A helical minibinder for a bacterial HTH cro/C1-type domain

A site that mixes exposed hydrocarbon with acidic side chains and open backbone asks two things of a binder. Its nonpolar surface has to be covered, and any polar group that loses water in the process needs a new partner. The target here, a bacterial HTH cro/C1-type domain-containing protein, presented such a site to a minibinder of 86 residues. All structures and changes in binding described here were computed rather than measured.

Target sequence: MIRCHLARLMGERKMKISDVLRETGLSRNTVTLMYKESAQKIDIEALDKLCRLFECEVADMLEFTDVQG

Starting binder sequence: SNGNVVAPGNAVNSWKEQGEEFIRQGRLLGAVRKTLNYVIRFVDGTTARQQAAGALSAQDEQDLADMRRMLDELDRKLTAAEARQQ

In silico complex, binder last:
């Protein structure tokens, strides 16, 4: 299972979805799917842009969960 | 989560197709590499941990091996694309 931490990272930086759309140029659908943790659709370009925006690694944005938790 | 969901099979198939498109276009190769490296590390780590715990069924072992082969195929294509830029 994949969890996406976009909503958490946005909350820590007090960013709204509109801010993310403006800063990354990503489509609303793409950002909304990641915000809702619809992780079955990994978007490589979205990950690149978001990790650059939040200055984080892919591992900080995505977390694969299994028996580890 | 189900024990058989130790690797992201459907997610791996989905982004592998995306990666192949970017590789054909010669675009976002750095992003493809970063994502590929993360998924490989996750699959290898999960496999090693579950093997050590004796938790893998024969089906689980086959599923993990199949995923690893898909990742290796993408890695080969990505490496070739990176080399072509030289």
């Amino acid at each position: 299972m994949i969890r996406c931490h976009l909503a958490r990272l946005m909350g820590e930086r007090k960013m709204k979805i509109s801010d993310v759309l403006r800063e990354t140029g990503l489509s609303r659908n793409t950002v909304t799917l990641m915000y809702k943790e619809s992780a079955q659709k990994i978007d490589i370009e979205a990950l690149d842009k978001l990790c650059r925006l939040f200055e984080c690694e892919v591992a900080d944005m995505l977390e694969f969960t299994d028996v580890q938790g | 989560s189900n024990g058989n969901v130790v690797a992201p099979g459907n997610a791996v198939n989905s982004w592998k197709e995306q990666g192949e498109e970017f590789i054909r276009q010669g675009r976002l190769l750095g992003a493809v590499r970063k994502t590929l490296n993360y998924v490989i590390r996750f699959v290898d780590g999960t496999t090693a941990r579950q093997q050590a715990a004796g938790a893998l069924s024969a089906q689980d072992e086959q599923d993990l091996a199949d995923m690893r082969r898909m990742l290796d195929e993408l890695d080969r294509k990505l490496t070739a694309a990176e080399a072509r830029q030289q």

In the starting model, the binder's first helix laid Trp15 against target Ile42 and Ile44, and Phe22 against Ile44, while binder Gln18 hydrogen-bonded to the backbone of both isoleucines. Leu28, in the binder's connecting loop, rested on target Glu45. From the second helix, Ala31 met target Asp48, Val32 met Ile44, and Tyr38 lay across Val58, Ala59, Leu62 and Phe64, hydrogen-bonding to the backbone of the latter two. Binder Pro8, Val39 and Phe42 also gathered around target Phe64. Each design below carried one mutation and was compared with its parent, the best design up to that point.

L28F, in the binder's loop, decreased predicted affinity. Leucine had rested against Glu45 on a target helix, but with phenylalanine the binder could not be placed reliably. A rigid aromatic ring may fit beside the short hydrocarbon stem of a glutamate less easily than an aliphatic group does. The starting design remained the parent.

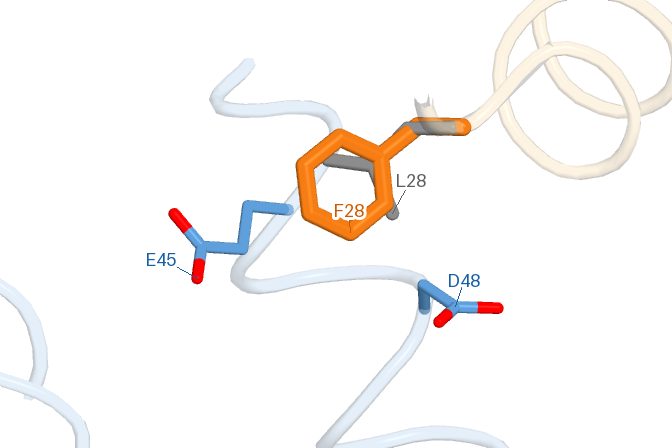
L28F is shown near target Glu45 and Asp48, with the old side chain in gray, the new one in orange and target residues in blue. Dashes in these pictures mark polar contacts in a single prediction; only those that persist from model to model count as bonds in the text.

T35Y, in the second helix, gave a much poorer predicted binder. Threonine had only grazed target Ile42, Ile44 and Leu47, and the tyrosine design had no well-defined binding mode. Light contact need not mean that there is room to fill, and a phenol ring was probably more than this space could hold.

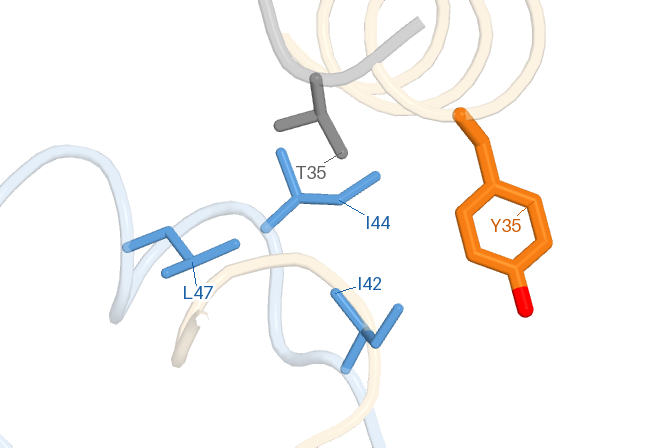
T35Y is overlaid on the parent's pose beside target Ile42, Ile44 and Leu47.

With V32I, also in the second helix, predicted affinity decreased sharply. Valine had sat against target Ile44, whereas the contacts of isoleucine could not be established. Both residues branch at the beta carbon and they differ by only a methylene, which suggests that the fit left very little spare volume.

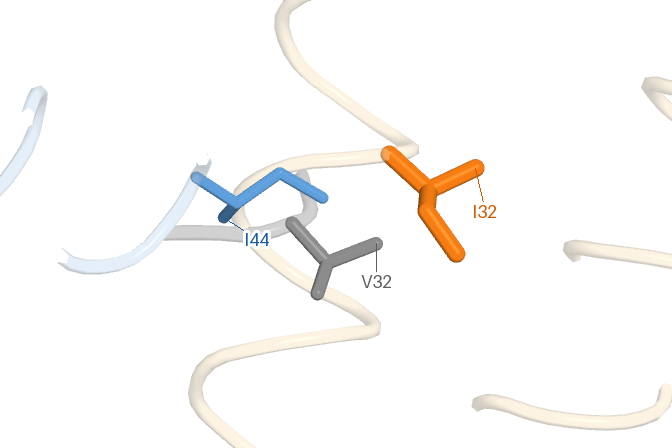
V32I is superimposed on the parent's pose next to target Ile44.

The Q18F design scored far below the parent. In the first helix, glutamine had both touched target Ile44 and hydrogen-bonded to the backbone of Ile42 and Ile44, where a loop runs into a helix. No dependable complex emerged with phenylalanine. Its ring could plausibly cover that backbone, but has no amide with which to satisfy it.

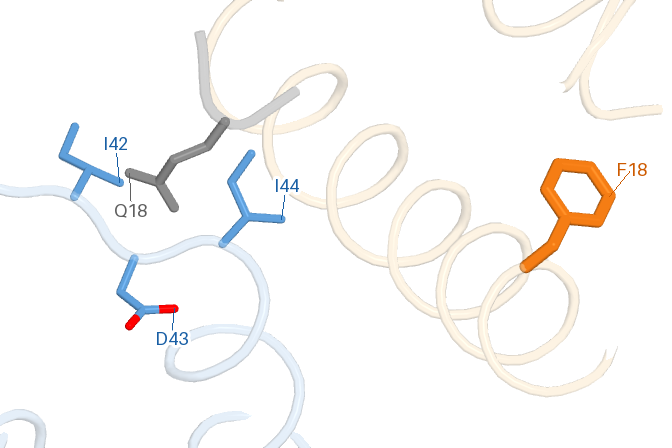
Q18F is laid onto the parent's pose with target Ile42, Asp43 and Ile44.

Q18H greatly decreased predicted affinity as well. Histidine can donate and accept hydrogen bonds, yet the binder's position became too uncertain to tell whether the bonds to target Ile42 and Ile44 survived. The ring may present its polar atoms less suitably than a flexible amide does.

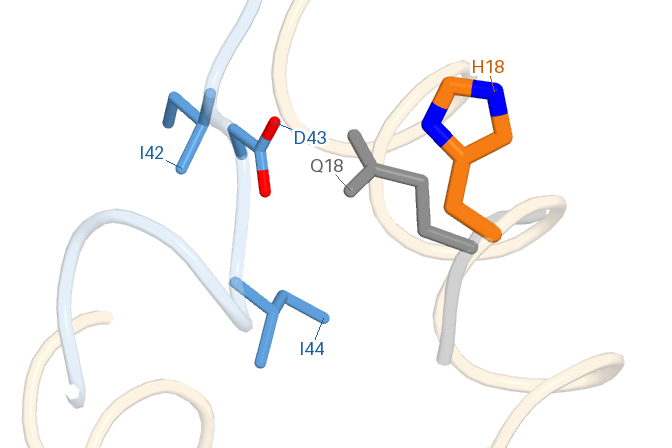
Q18H is overlaid on the parent's pose near target Ile42, Asp43 and Ile44.

V32L made a poorer predicted binder, though the loss was smaller than with isoleucine. The valine contact with target Ile44 gave way to an unsettled arrangement. Moving the branch away from the backbone may have made the added carbon easier to accommodate, without matching the fit of valine.

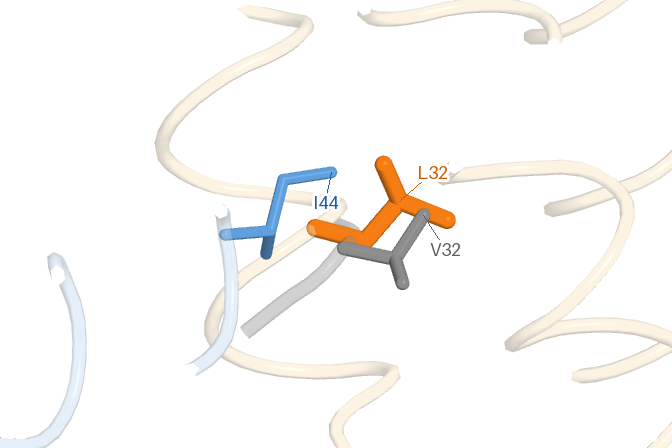
V32L is shown beside target Ile44.

F42M, in the second helix, left predicted affinity essentially unchanged. Methionine lay against target Phe64 as phenylalanine had. Elsewhere, binder Ala11 gained contact with target Ile2, and binder Tyr38 lost its hydrogen bond to the Phe64 backbone. An aromatic ring thus seemed dispensable at position 42, but the mutation offered no advantage and was not kept.

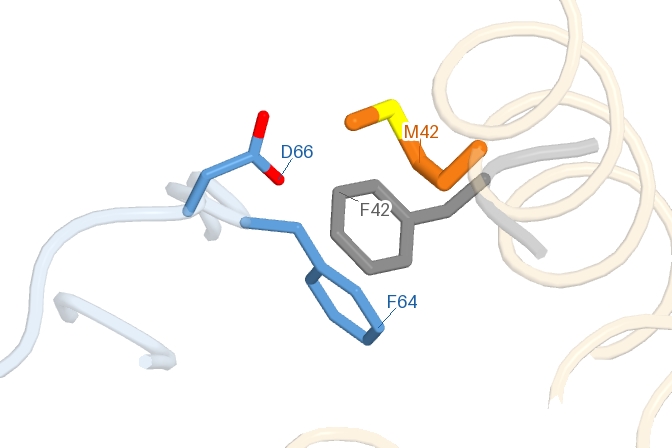
F42M is shown with target Phe64 and Asp66.

The R49E design, altered farther along the second helix, scored far below the parent. Arginine had held no persistent target contact, and the mutant could not be placed with confidence, so direct contacts do not explain the loss. One possibility is electrostatic, since the mutation turned a positive charge negative on a binder facing an acidic site.

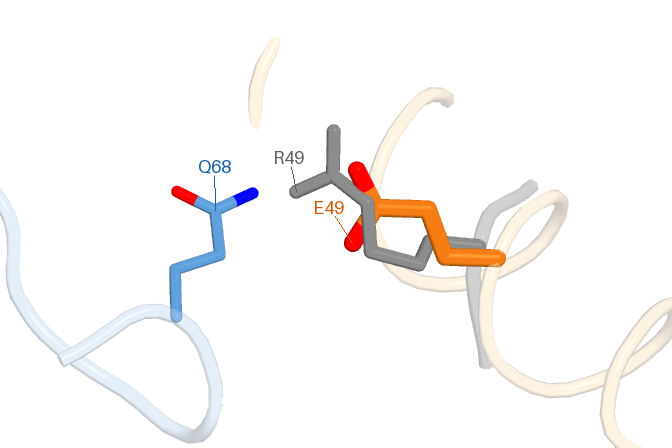
R49E is superimposed on the parent's pose near target Gln68.

Predicted affinity decreased steeply with Q18V. Where glutamine had bonded to the backbone of target Ile42 and Ile44, valine gave no trustworthy binding geometry. Its side chain is short and cannot form hydrogen bonds, so this result suggests that excess bulk was not the only way to upset position 18.

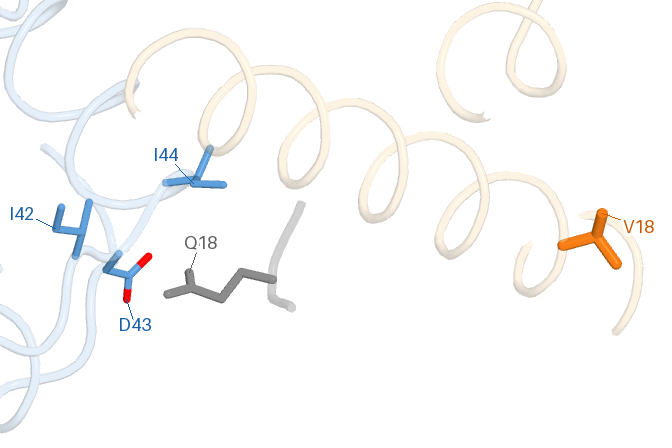
Q18V is laid onto the parent's pose beside target Ile42, Asp43 and Ile44.

K34I, in the second helix, produced a far poorer predicted binder. Lysine had merely brushed target Val58, and the isoleucine design found no definite position on the target. So slight a contact hardly accounts for the outcome. Loss of positive charge or the introduction of a beta branch into the helix may have contributed.

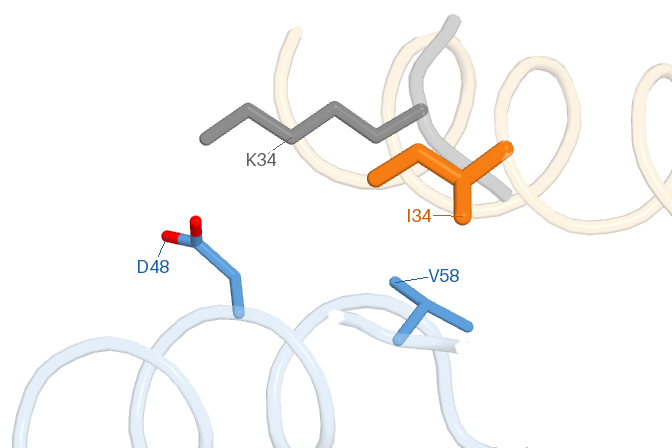
K34I is overlaid on the parent's pose with target Asp48 and Val58.

R49H caused a large decrease in predicted affinity. Contacts again gave no explanation, because arginine had no steady partner and the new complex was ill defined. Histidine is mostly uncharged at neutral pH, so losing the long, positive side chain may have been enough to do harm, even without the negative charge of glutamate.

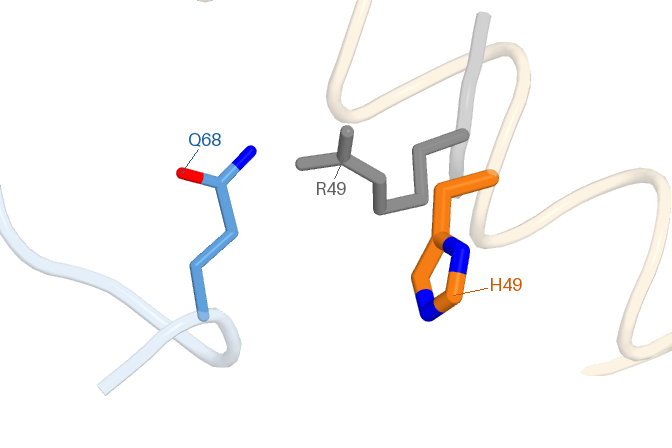
R49H is placed on the parent's pose near target Gln68.

The Q18K design was a much poorer predicted binder. The glutamine bonds to the backbone of target Ile42 and Ile44 had no reliably modelled replacement. Lysine has sufficient reach, but its ammonium group can only donate hydrogen bonds and would probably be costly to strip of water beside the isoleucines.

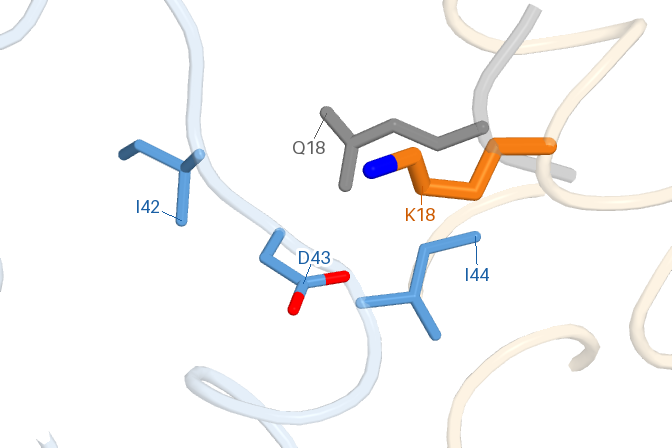
Q18K is shown near target Ile42, Asp43 and Ile44.

N10S, in the first helix, scored about level with the parent. Neither asparagine nor serine engaged the target consistently, although binder Ala11 picked up a contact with target Ile2. One small polar residue apparently served as well as the other, and the parent was retained.

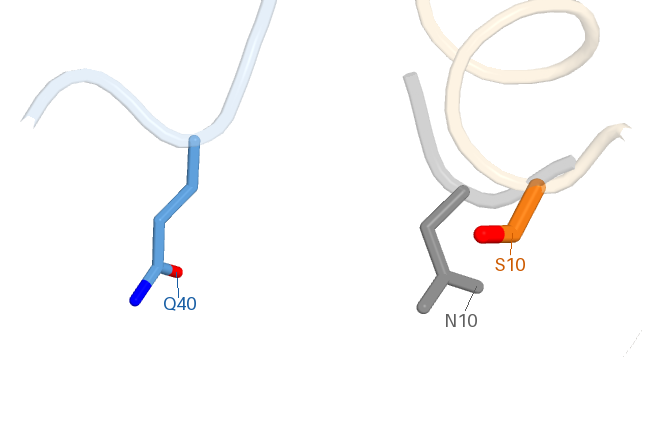
N10S is shown with target Gln40.

With N10L, predicted affinity decreased greatly. Asparagine had no lasting target contact to lose, and the placement of the leucine design was uncertain, leaving the cause unresolved. Taken with the serine result, this may reflect a local preference for a small or polar side chain.

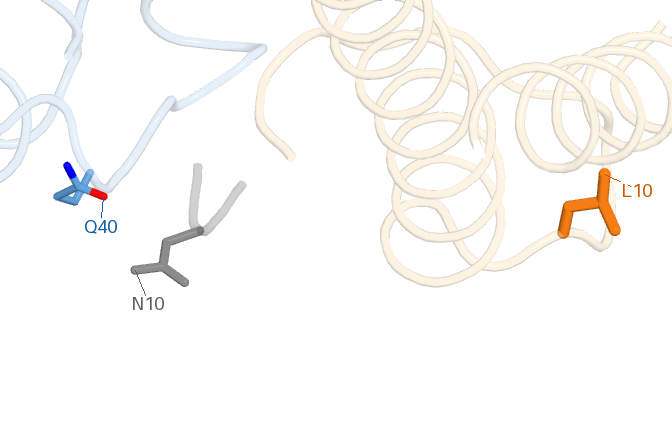
N10L is superimposed on the parent's pose near target Gln40.

V32M scored far below the parent. Valine's packing against target Ile44 was again exchanged for a complex that could not be modelled convincingly. Even a flexible, unbranched side chain was disfavored, making size the simplest explanation shared by isoleucine, leucine and methionine.

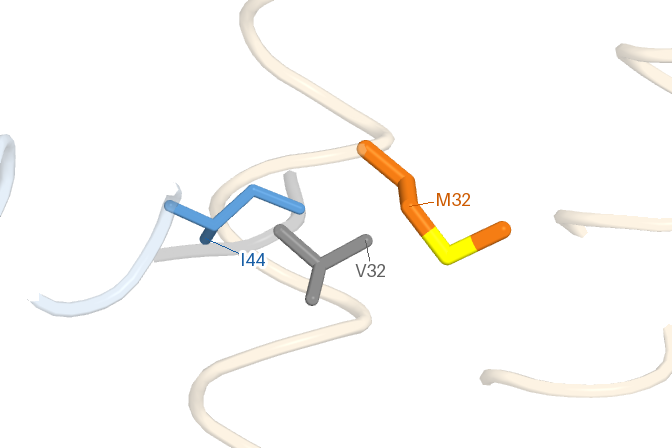
V32M is overlaid on the parent's pose beside target Ile44.

P8L, in the first helix, greatly increased predicted affinity, and this design became the parent. Proline had touched target Phe64, whereas leucine had no consistent target contact in this design. Binder Asn4 came to rest on target Asp66, while binder Tyr38 lost its hydrogen bond to the Phe64 backbone and binder Val39 lost contact with the same residue. These exchanges do not readily explain so large a gain. Proline lacks the backbone NH used in helical hydrogen bonding, so leucine may have steadied the helix and helped position its amino-terminal end.

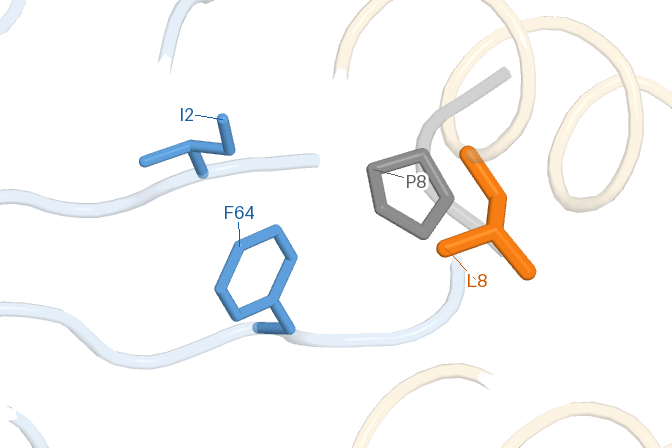
P8L is shown with target Ile2 and Phe64.

Q18H, now made in the parent carrying Leu8, gave a far poorer predicted binder. Histidine kept the hydrogen bonds to the backbone of target Ile42 and Ile44, kept the packing on Ile44 and also touched Asp43. Binder Ala11 gained contact with target Phe64, but a salt bridge from binder Arg27 to target Glu45 and a hydrogen bond from binder Gln50 to target Asp66 disappeared. Accommodating the ring may have shifted the binder, preserving the local bonds at the expense of more distant ones.

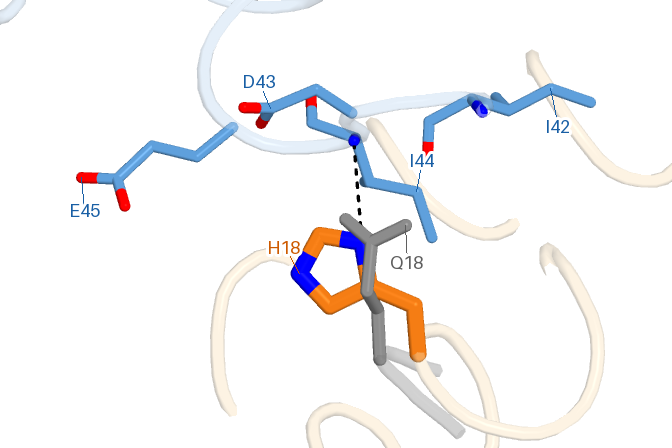
Q18H is shown with target Ile42, Asp43, Ile44 and Glu45.

The F42Q design scored above the parent and replaced it, carrying both Leu8 and Gln42 forward. Glutamine lay against target Phe64 as phenylalanine had, and binder Ala11 gained contact with that residue too. Since phenylalanine, methionine and glutamine all reached Phe64, that contact alone does not explain the preference. Glutamine may have supplied enough hydrocarbon for packing while its polar tip better suited the edge of the interface.

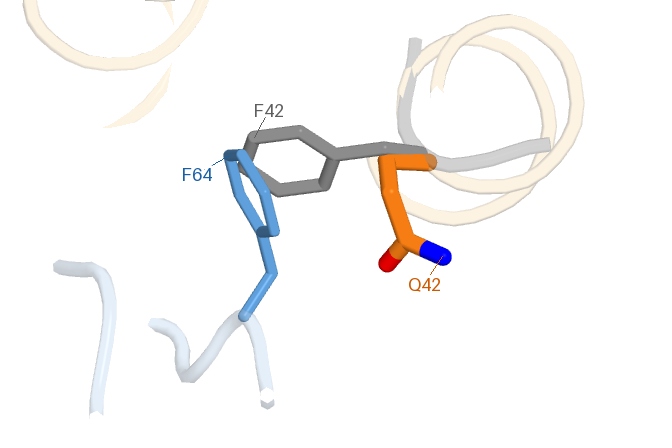
F42Q is shown beside target Phe64.

T46Y, in the second helix, decreased predicted affinity and was not kept. Threonine had scarcely reached target Asp66, while tyrosine pressed against it. Binder Ser14 gained contact with target Lys41, but binder Gln50 lost its hydrogen bond to Asp66. Covering a carboxylate with a ring while removing a polar partner was probably an unfavorable exchange.

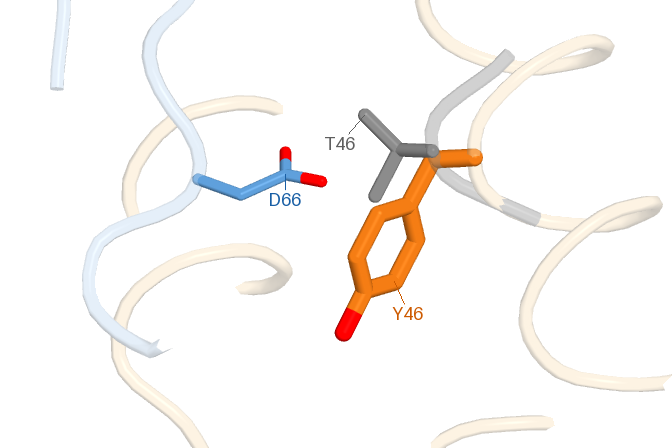
T46Y is shown next to target Asp66.

The best design overall combined P8L and F42Q. It was a far better predicted binder than the starting design, and its interface was modelled with confidence.

Final binder sequence: SNGNVVALGNAVNSWKEQGEEFIRQGRLLGAVRKTLNYVIRQVDGTTARQQAAGALSAQDEQDLADMRRMLDELDRKLTAAEARQQ

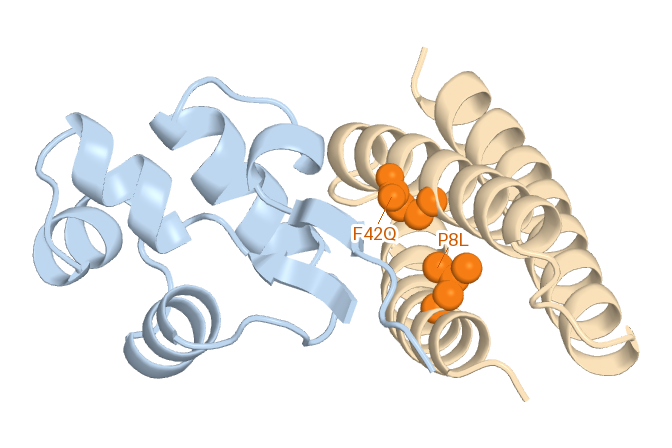
The whole final complex is shown with the target in pale blue, the binder in pale orange and the side chains from P8L and F42Q as orange spheres.

Taken together, the predictions favored a close fit around two hydrophobic centers on the target. At Ile42 and Ile44, binder Trp15 and Phe22 supplied aromatic cover, position 32 preferred compact valine, and position 18 preferred a glutamine amide that paired with the target backbone. Around target Phe64, the final model placed binder Leu8, now in contact, together with Ala11, Gln42 and Tyr38. That tyrosine also covered target Val58, Ala59 and Leu62 and bonded to the Leu62 backbone. Helix-forming leucine was favored over proline at binder position 8, and glutamine over phenylalanine at 42. The roles of Trp15, Phe22 and Tyr38 rested on modelled contacts alone, since none was mutated.

At the acidic rim, the favored design set binder Leu28 and Ala31 against target Glu45 and Asp48, and formed salt bridges from binder Arg27 to Glu45 and from binder Arg49 to Asp66. Binder Gln50 hydrogen-bonded to target Asp66, and binder Asn4 to the backbone of target Val67. The predictions favored keeping the binder's positive Lys34 and Arg49 and a small polar residue at position 10. They disfavored every tested replacement of Gln18, every tested enlargement of Val32, and aromatic rings at binder positions 28, 35 and 46.